Side-chain swaps in a nanobody designed against LpoB

The chosen site on LpoB, a bacterial activator of penicillin-binding proteins, is a largely helical surface rich in glutamate and aspartate and bordered by loops with nonpolar side chains. A binder must compensate these carboxylates for any water it displaces, while also fitting the uncharged patches among them.

Target sequence: MKKILTLTMLFALASCGGFQAERVSGDTSDEKSLEITDAWVTRDTENSVETVIQKMKQHKGFKNYLLKLGRRPKVFVAEFSNQTAEPYFPSDDISDEFLTQLSESGEYILIDASAREALLKEIQYQNDGMVSPAEAKKIGNAAGADIMIFGNVRMQPRSRSGKTLKEYTMNIRMTDISRGVEVMRTRTRVNKYSEKSKVGW

Starting nanobody: QVQLVESGGGLVQAEGSLRLSCLVSGDIFSGKALGWYRQAPGKQREFVARISTKGTLSYADSVRGRFTISKDNSKKTLYLQMGSLQPEDTAVYYCRLSDRGSYWGQGTQVTVSS

Structure prediction before any mutation:
Amino acid sequence: MKKILTLTMLFALASCGGFQAERVSGDTSDEKSLEITDAWVTRDTENSVETVIQKMKQHKGFKNYLLKLGRRPKVFVAEFSNQTAEPYFPSDDISDEFLTQLSESGEYILIDASAREALLKEIQYQNDGMVSPAEAKKIGNAAGADIMIFGNVRMQPRSRSGKTLKEYTMNIRMTDISRGVEVMRTRTRVNKYSEKSKVGW
Amino acid sequence: QVQLVESGGGLVQAEGSLRLSCLVSGDIFSGKALGWYRQAPGKQREFVARISTKGTLSYADSVRGRFTISKDNSKKTLYLQMGSLQPEDTAVYYCRLSDRGSYWGQGTQVTVSS
């Protein structure tokens, strides 16, 4: 059983090497996506979430929190807020990606999906889509969570000489439910680069 | 007009096996995130397995070691090989393709009898 699963995983990983993959850089604007569009795509979600989870794991405050907790934390992931000027920005996909990558790591216990959905409807978000310490403590206790993760995505557009640069920033915060205090915050940036369509002539 | 069509569901006894397929029609398949989700009656849809845009495989804890996700780019088909099935695996299974947003299939029923 383990040999078969390992072989399957290795085969899938080998398949990654043959991808005609889009080049997406989480913190590097110099590796312009050769995308014809400056829109946020699934690769950006995957890379941004991967980056912030690595920053979480290296954060001294969070590492100290985990040492004192002495077990896998129970995590409530709130819905990420769309604070961009793009009404169709896929913030739901960011929440889903967090849940997926946290689950795959095996280092966290996720709150039951049905309980999470019910409690998501009760969260009172601040205007910037963040969750106050008091609200995080209330919802987190009802969920039986040790920590709550929440955040937003913002975008700053810039235009120069017919080029558009969209600077997306994903902001993440984590609250210790038992104490009602912030354990950590971090962010990552994705730059999307586009040019006006070339007109004939 | 990407369409996803699941197949391969059915009734199976506990400890049995099934292989689900999801045929993707349209221009996109390679380099996209592809996944399986499931929904039991009266419960929320939950994650089962995924191939990321980078080809990384992810599984929910409840299926790890029993289910295998794979794909065939030439056939534009996503697969879920389900082994050691238990009654708790009874659900409608949906495939998902993610690009700028998500495309979902109609679902295929899997019923595991004890």

Numbering is sequential along each chain and follows no antibody scheme. All structures here are models, and all effects on binding are computed from them rather than measured. Each variant carries swaps in the nanobody and is compared with the parent, the best design up to that point.

1. L57K+D99P is predicted to be deleterious. No reliable binding pose emerges. In the parent, L57 in CDR2 only grazes target E104, whereas D99 in CDR3 hydrogen-bonds to target T42 through its backbone. Proline lacks an amide hydrogen and restricts the chain, so it may disrupt that pairing, although K57 could also contribute.

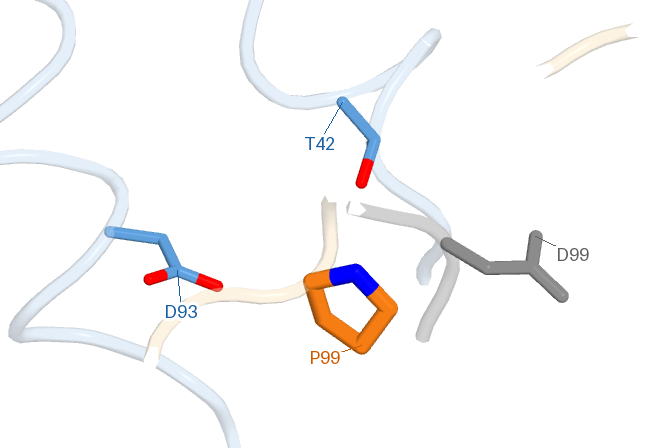
D99P overlaid on the parent's pose near target T42 and D93, with the old side chain gray, the new one orange and target residues blue. These views use one predicted model apiece and draw its polar contacts as dashes; only those that persist from model to model count as bonds in the text.

2. A33S+S58G is expected to be a much stronger binder. In CDR1, A33 scarcely reaches target T42 and E46, but serine adds a hydroxyl that hydrogen-bonds to E46. In CDR2, G58 gives up most of serine's packing against target E104. Elsewhere, binder R50 now packs against target T100, and binder D61 forms a salt bridge with target R72. These gains may reflect a better overall fit, though neither swap can be credited alone. This variant becomes the parent.

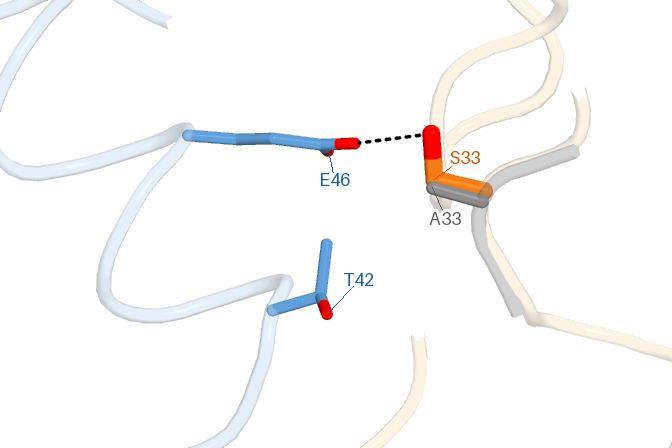
A33S beside target T42 and E46.

3. G58S+R100G ranks far lower. The model finds no dependable pose. Restoring serine at binder position 58 reverses an accepted swap, while glycine in CDR3 removes the packing of R100 against target A39 and probably loosens the loop. Either could be responsible.

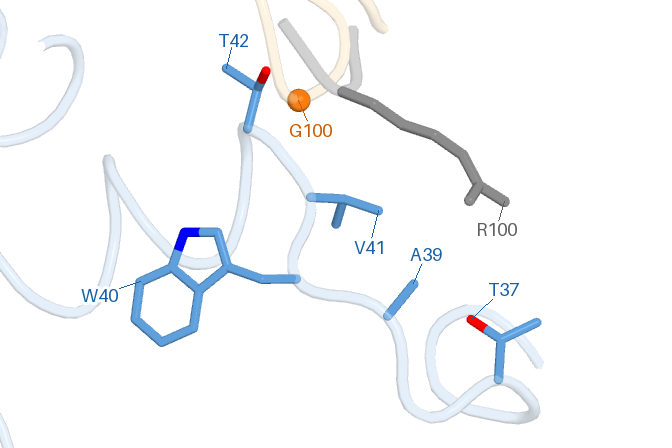
R100G near target T37, A39, W40, V41 and T42.

4. For T53K+R100K, the predicted effect is strongly negative. The complex cannot be modelled with confidence. T53 in CDR2 packs against target T42, R43 and E46 and hydrogen-bonds to the last two through both backbone and side chain. A long lysine may fit poorly there, especially beside a target arginine. K100 keeps its predecessor's charge, but its own effect is unresolved.

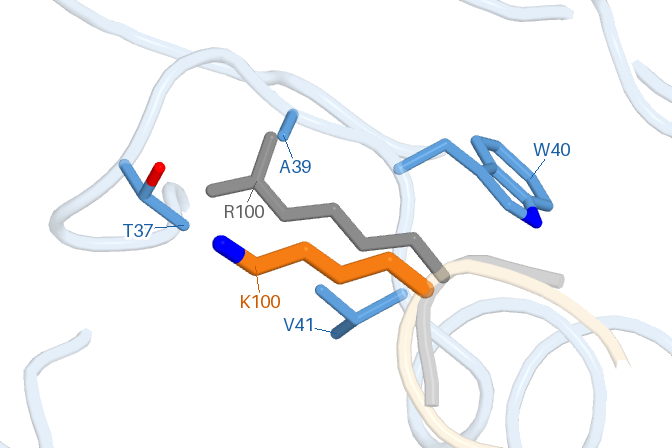
R100K superimposed on the parent's pose, with target T37, A39, W40 and V41.

5. Y59N+R100Y is predicted to be beneficial. Where R100 packs against target A39, tyrosine covers both A39 and V41, plausibly because an aromatic ring suits this nonpolar patch. N59 in CDR2, like Y59 before it, only brushes target S103 and E104, but nearby binder D61 gains backbone hydrogen bonding to target S103. Both swaps are carried forward into the new parent.

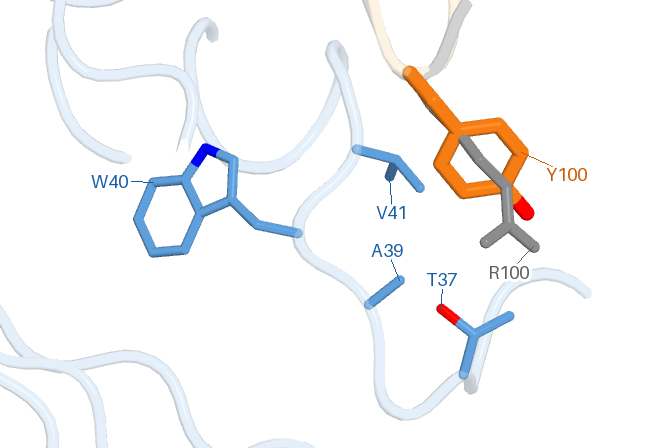
R100Y alongside target T37, A39, W40 and V41.

6. D99G+Y100Q is expected to bind much more weakly. G99 loses the backbone hydrogen bonds to target T42. Q100 hydrogen-bonds to the backbone of target W40 but gives up the packing on A39 and V41. Binder T53 also stops packing against target R43, and binder D61 loses its bonds to target S103. A salt bridge gained between binder R96 and target D96 apparently cannot offset these losses.

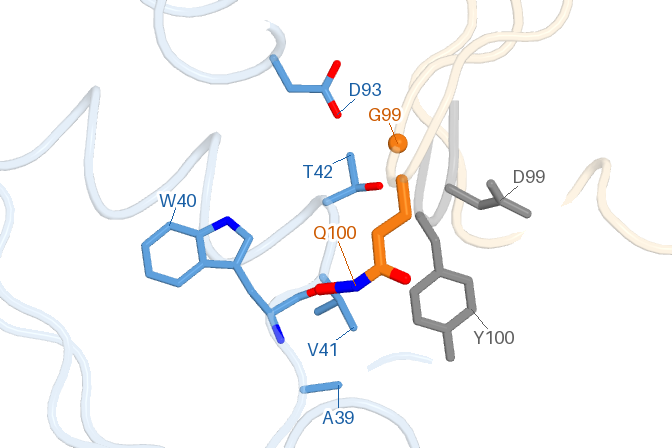
D99G+Y100Q with target A39, W40, V41, T42 and D93.

7. R50Y+N59P ranks far below the parent. No credible pose is obtained. R50 in CDR2 forms salt bridges with target E46, E97 and E104 and packs against target T100. Tyrosine cannot balance this cluster of negative charge, a likely cause, although proline at the lightly contacting position 59 may also distort the binder's backbone.

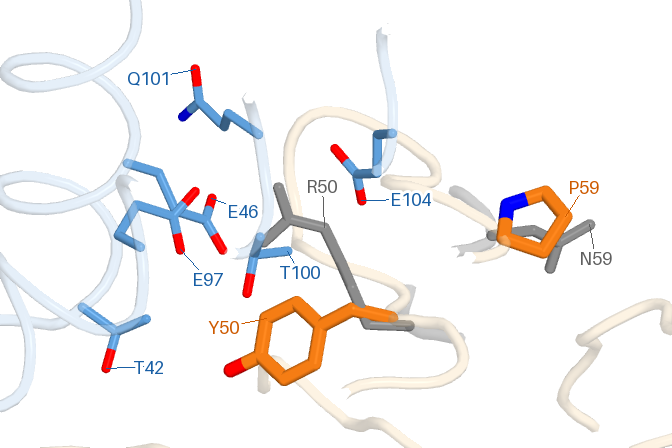
R50Y+N59P placed on the parent's pose, near target E46, E97, T100 and E104.

8. N59Y+Y100M has a negative predicted effect. M100 still packs against target V41 but no longer against A39, suggesting that a flexible nonpolar chain covers this patch less well than a ring. The restored Y59 remains at the fringe of target S103 and E104, and binder D61 loses its backbone-to-backbone bond with S103.

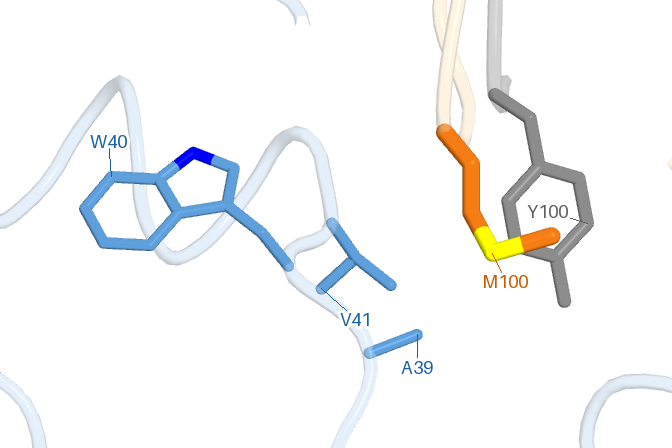
Y100M next to target A39, W40 and V41.

9. R50H+D99W is predicted to be strongly deleterious. Its placement on the target is uncertain. Histidine is shorter than arginine and mostly uncharged at neutral pH, so it is probably a poor partner for target E46, E97 and E104. Tryptophan may also crowd the spot where binder D99 pairs with the backbone of target T42.

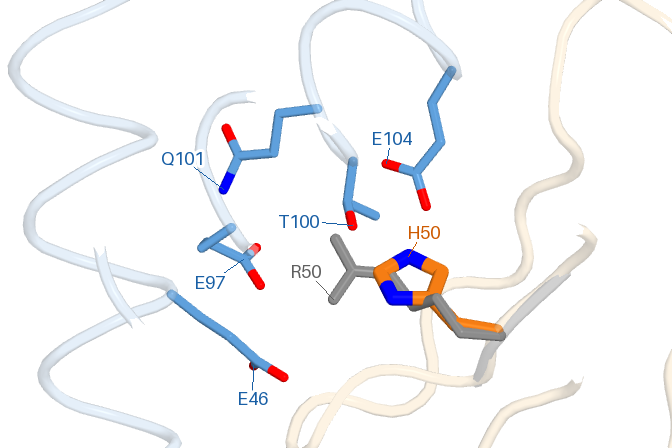
R50H overlaid on the parent's pose, facing target E46, E97, T100 and E104.

10. The predicted effect of S33L+R96A is strongly negative. The model settles on no reliable arrangement. Alanine in CDR3 cannot form the salt bridge that R96 makes with target D93. Leucine replaces S33, which in this parent only skims target T42 and E46, and puts nonpolar bulk near a carboxylate. Both are plausible costs.

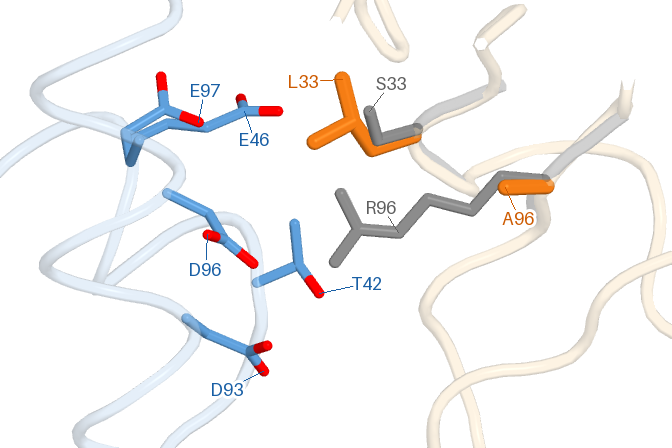
S33L+R96A superimposed on the parent's pose, with target T42, E46, D93, D96 and E97.

11. S33K+T53V is expected to be a far weaker binder. It yields no trustworthy pose. Valine has nearly the shape of T53 but lacks its hydroxyl, so it cannot reproduce the side-chain hydrogen bonds to target R43 and E46. K33 could in principle pair with E46, but is much longer than serine and may not fit.

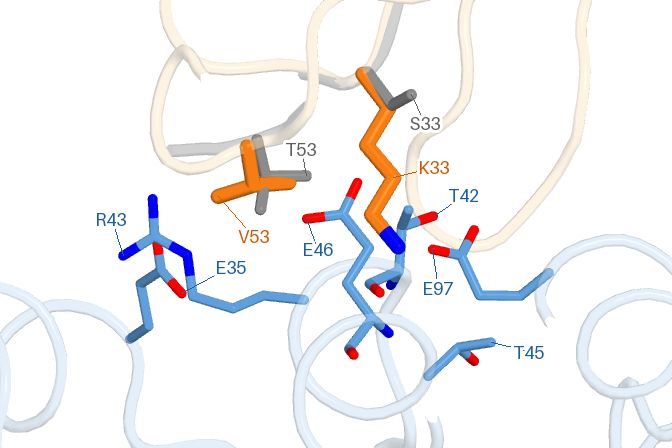
S33K+T53V placed on the parent's pose, near target T42, R43, E46 and E97.

12. N59D+G101A ranks lower. D59 touches target S103 and E104 as lightly as asparagine does, but brings negative charge toward the glutamate. In CDR3, A101 loses glycine's faint contact with target D93. Binder Y100 no longer packs against target V41, and binder D61 loses its backbone-to-backbone bond with target S103, so the cost may be largely indirect.

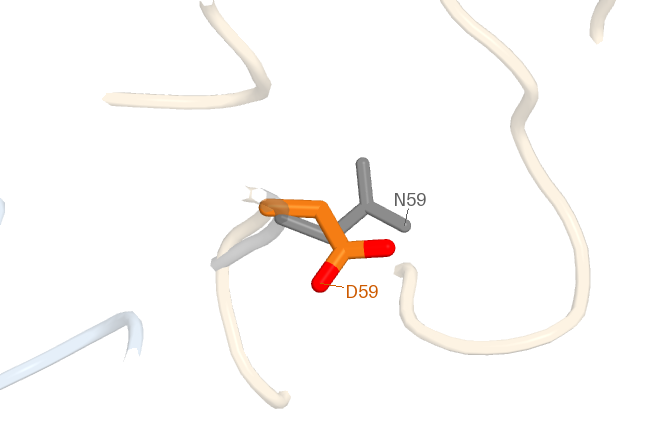
N59D, with no target residue close enough to be drawn.

13. S33M+S98G is predicted to be deleterious. G98 in CDR3 gives up the hydrogen bond and packing that serine makes with target T42, which may explain the decline. Binder D61 again loses its backbone-to-backbone bond with target S103. M33 stays in marginal contact with target T42 and E46, so a larger residue here need not abolish the modelled pose.

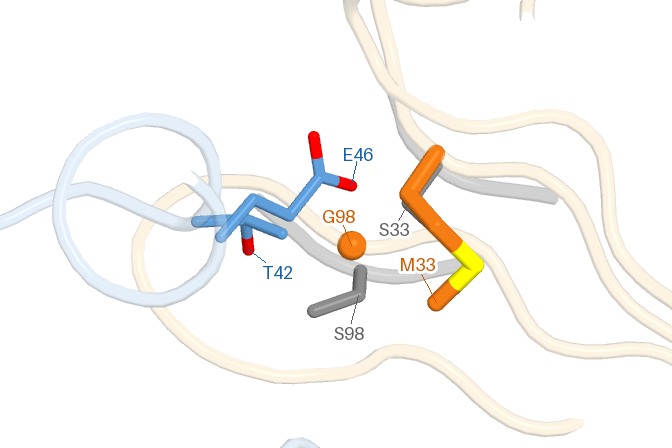
S33M+S98G beside target T42 and E46.

14. K54R+S98W ranks much lower. No pose is well supported. K54 in CDR2 hydrogen-bonds to target N47 and forms a salt bridge with target E50, and arginine keeps the charge but changes the geometry. Tryptophan at binder position 98 removes the hydroxyl facing target T42 and adds considerable bulk, which seems the likelier problem.

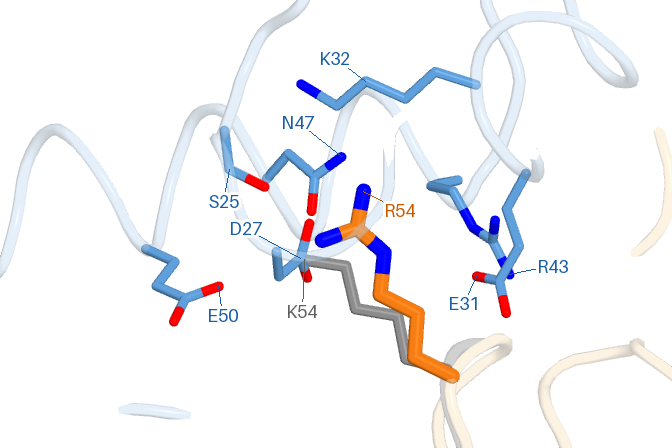
K54R overlaid on the parent's pose, near target D27, R43, N47 and E50.

15. T53S+N59R has a strongly negative predicted effect. The binding pose is left undetermined. Serine keeps the hydroxyl of T53 but lacks its methyl group, which may matter for packing against target T42, R43 and E46. R59 adds bulk and charge where asparagine hardly meets target S103 and E104. The parent's contacts do not readily explain so large a drop.

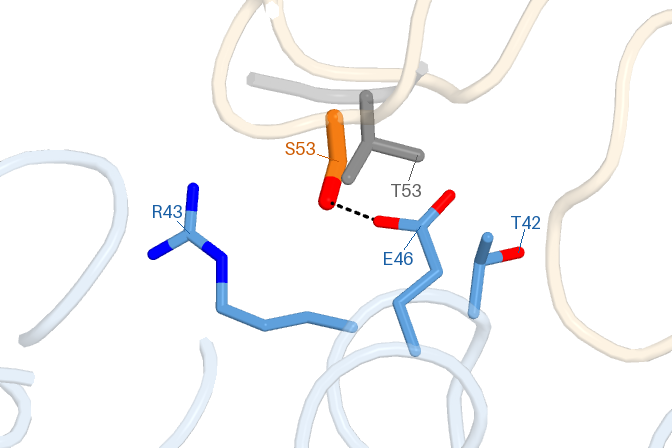
T53S with target T42, R43 and E46.

The best design overall is variant 5, which carries A33S+S58G+Y59N+R100Y. It is expected to be a much stronger binder than the starting nanobody, although its interface is modelled with only moderate confidence.

Final sequence: QVQLVESGGGLVQAEGSLRLSCLVSGDIFSGKSLGWYRQAPGKQREFVARISTKGTLGNADSVRGRFTISKDNSKKTLYLQMGSLQPEDTAVYYCRLSDYGSYWGQGTQVTVSS

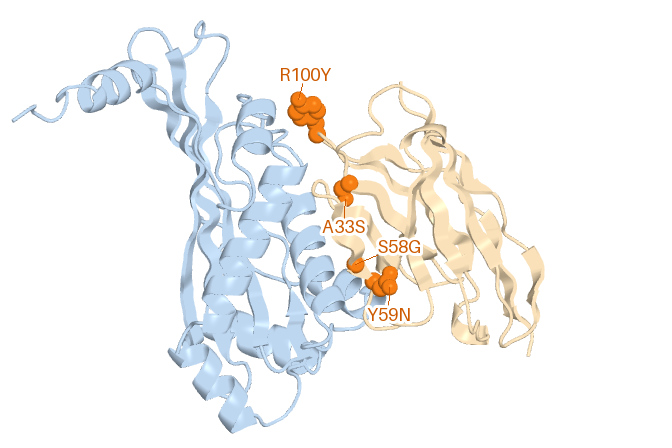
The whole final complex, with the target pale blue, the binder pale orange and side chains that differ from the start as orange spheres.

Because the swaps come in pairs, preferences at single positions remain inferences. The predictions favor positive side chains facing the target's acids: binder R50 at E46, E97 and E104, binder K54 at E50, and binder R96 at D93. They favor threonine at binder position 53, offering both a hydroxyl and packing to target R43 and E46. Target T42 is best met by binder S98 and the backbone of binder D99, and the nonpolar target A39 and V41 by an aromatic ring such as binder Y100. Small residues are preferred at binder positions 33 and 58, with asparagine at 59.

The framework, left unchanged throughout, also carries the modelled interface. Binder Q44 packs against target A113, S114 and E117, and binder F47 against target T100 and E104. Binder D61 pairs with target R72, and both it and binder R64 hydrogen-bond to the backbone around target S103. The predictions argue against removing the charges that face the target's acids, replacing binder T53 even conservatively, or putting glycine, proline or tryptophan in the stretch of CDR3 that meets target T42.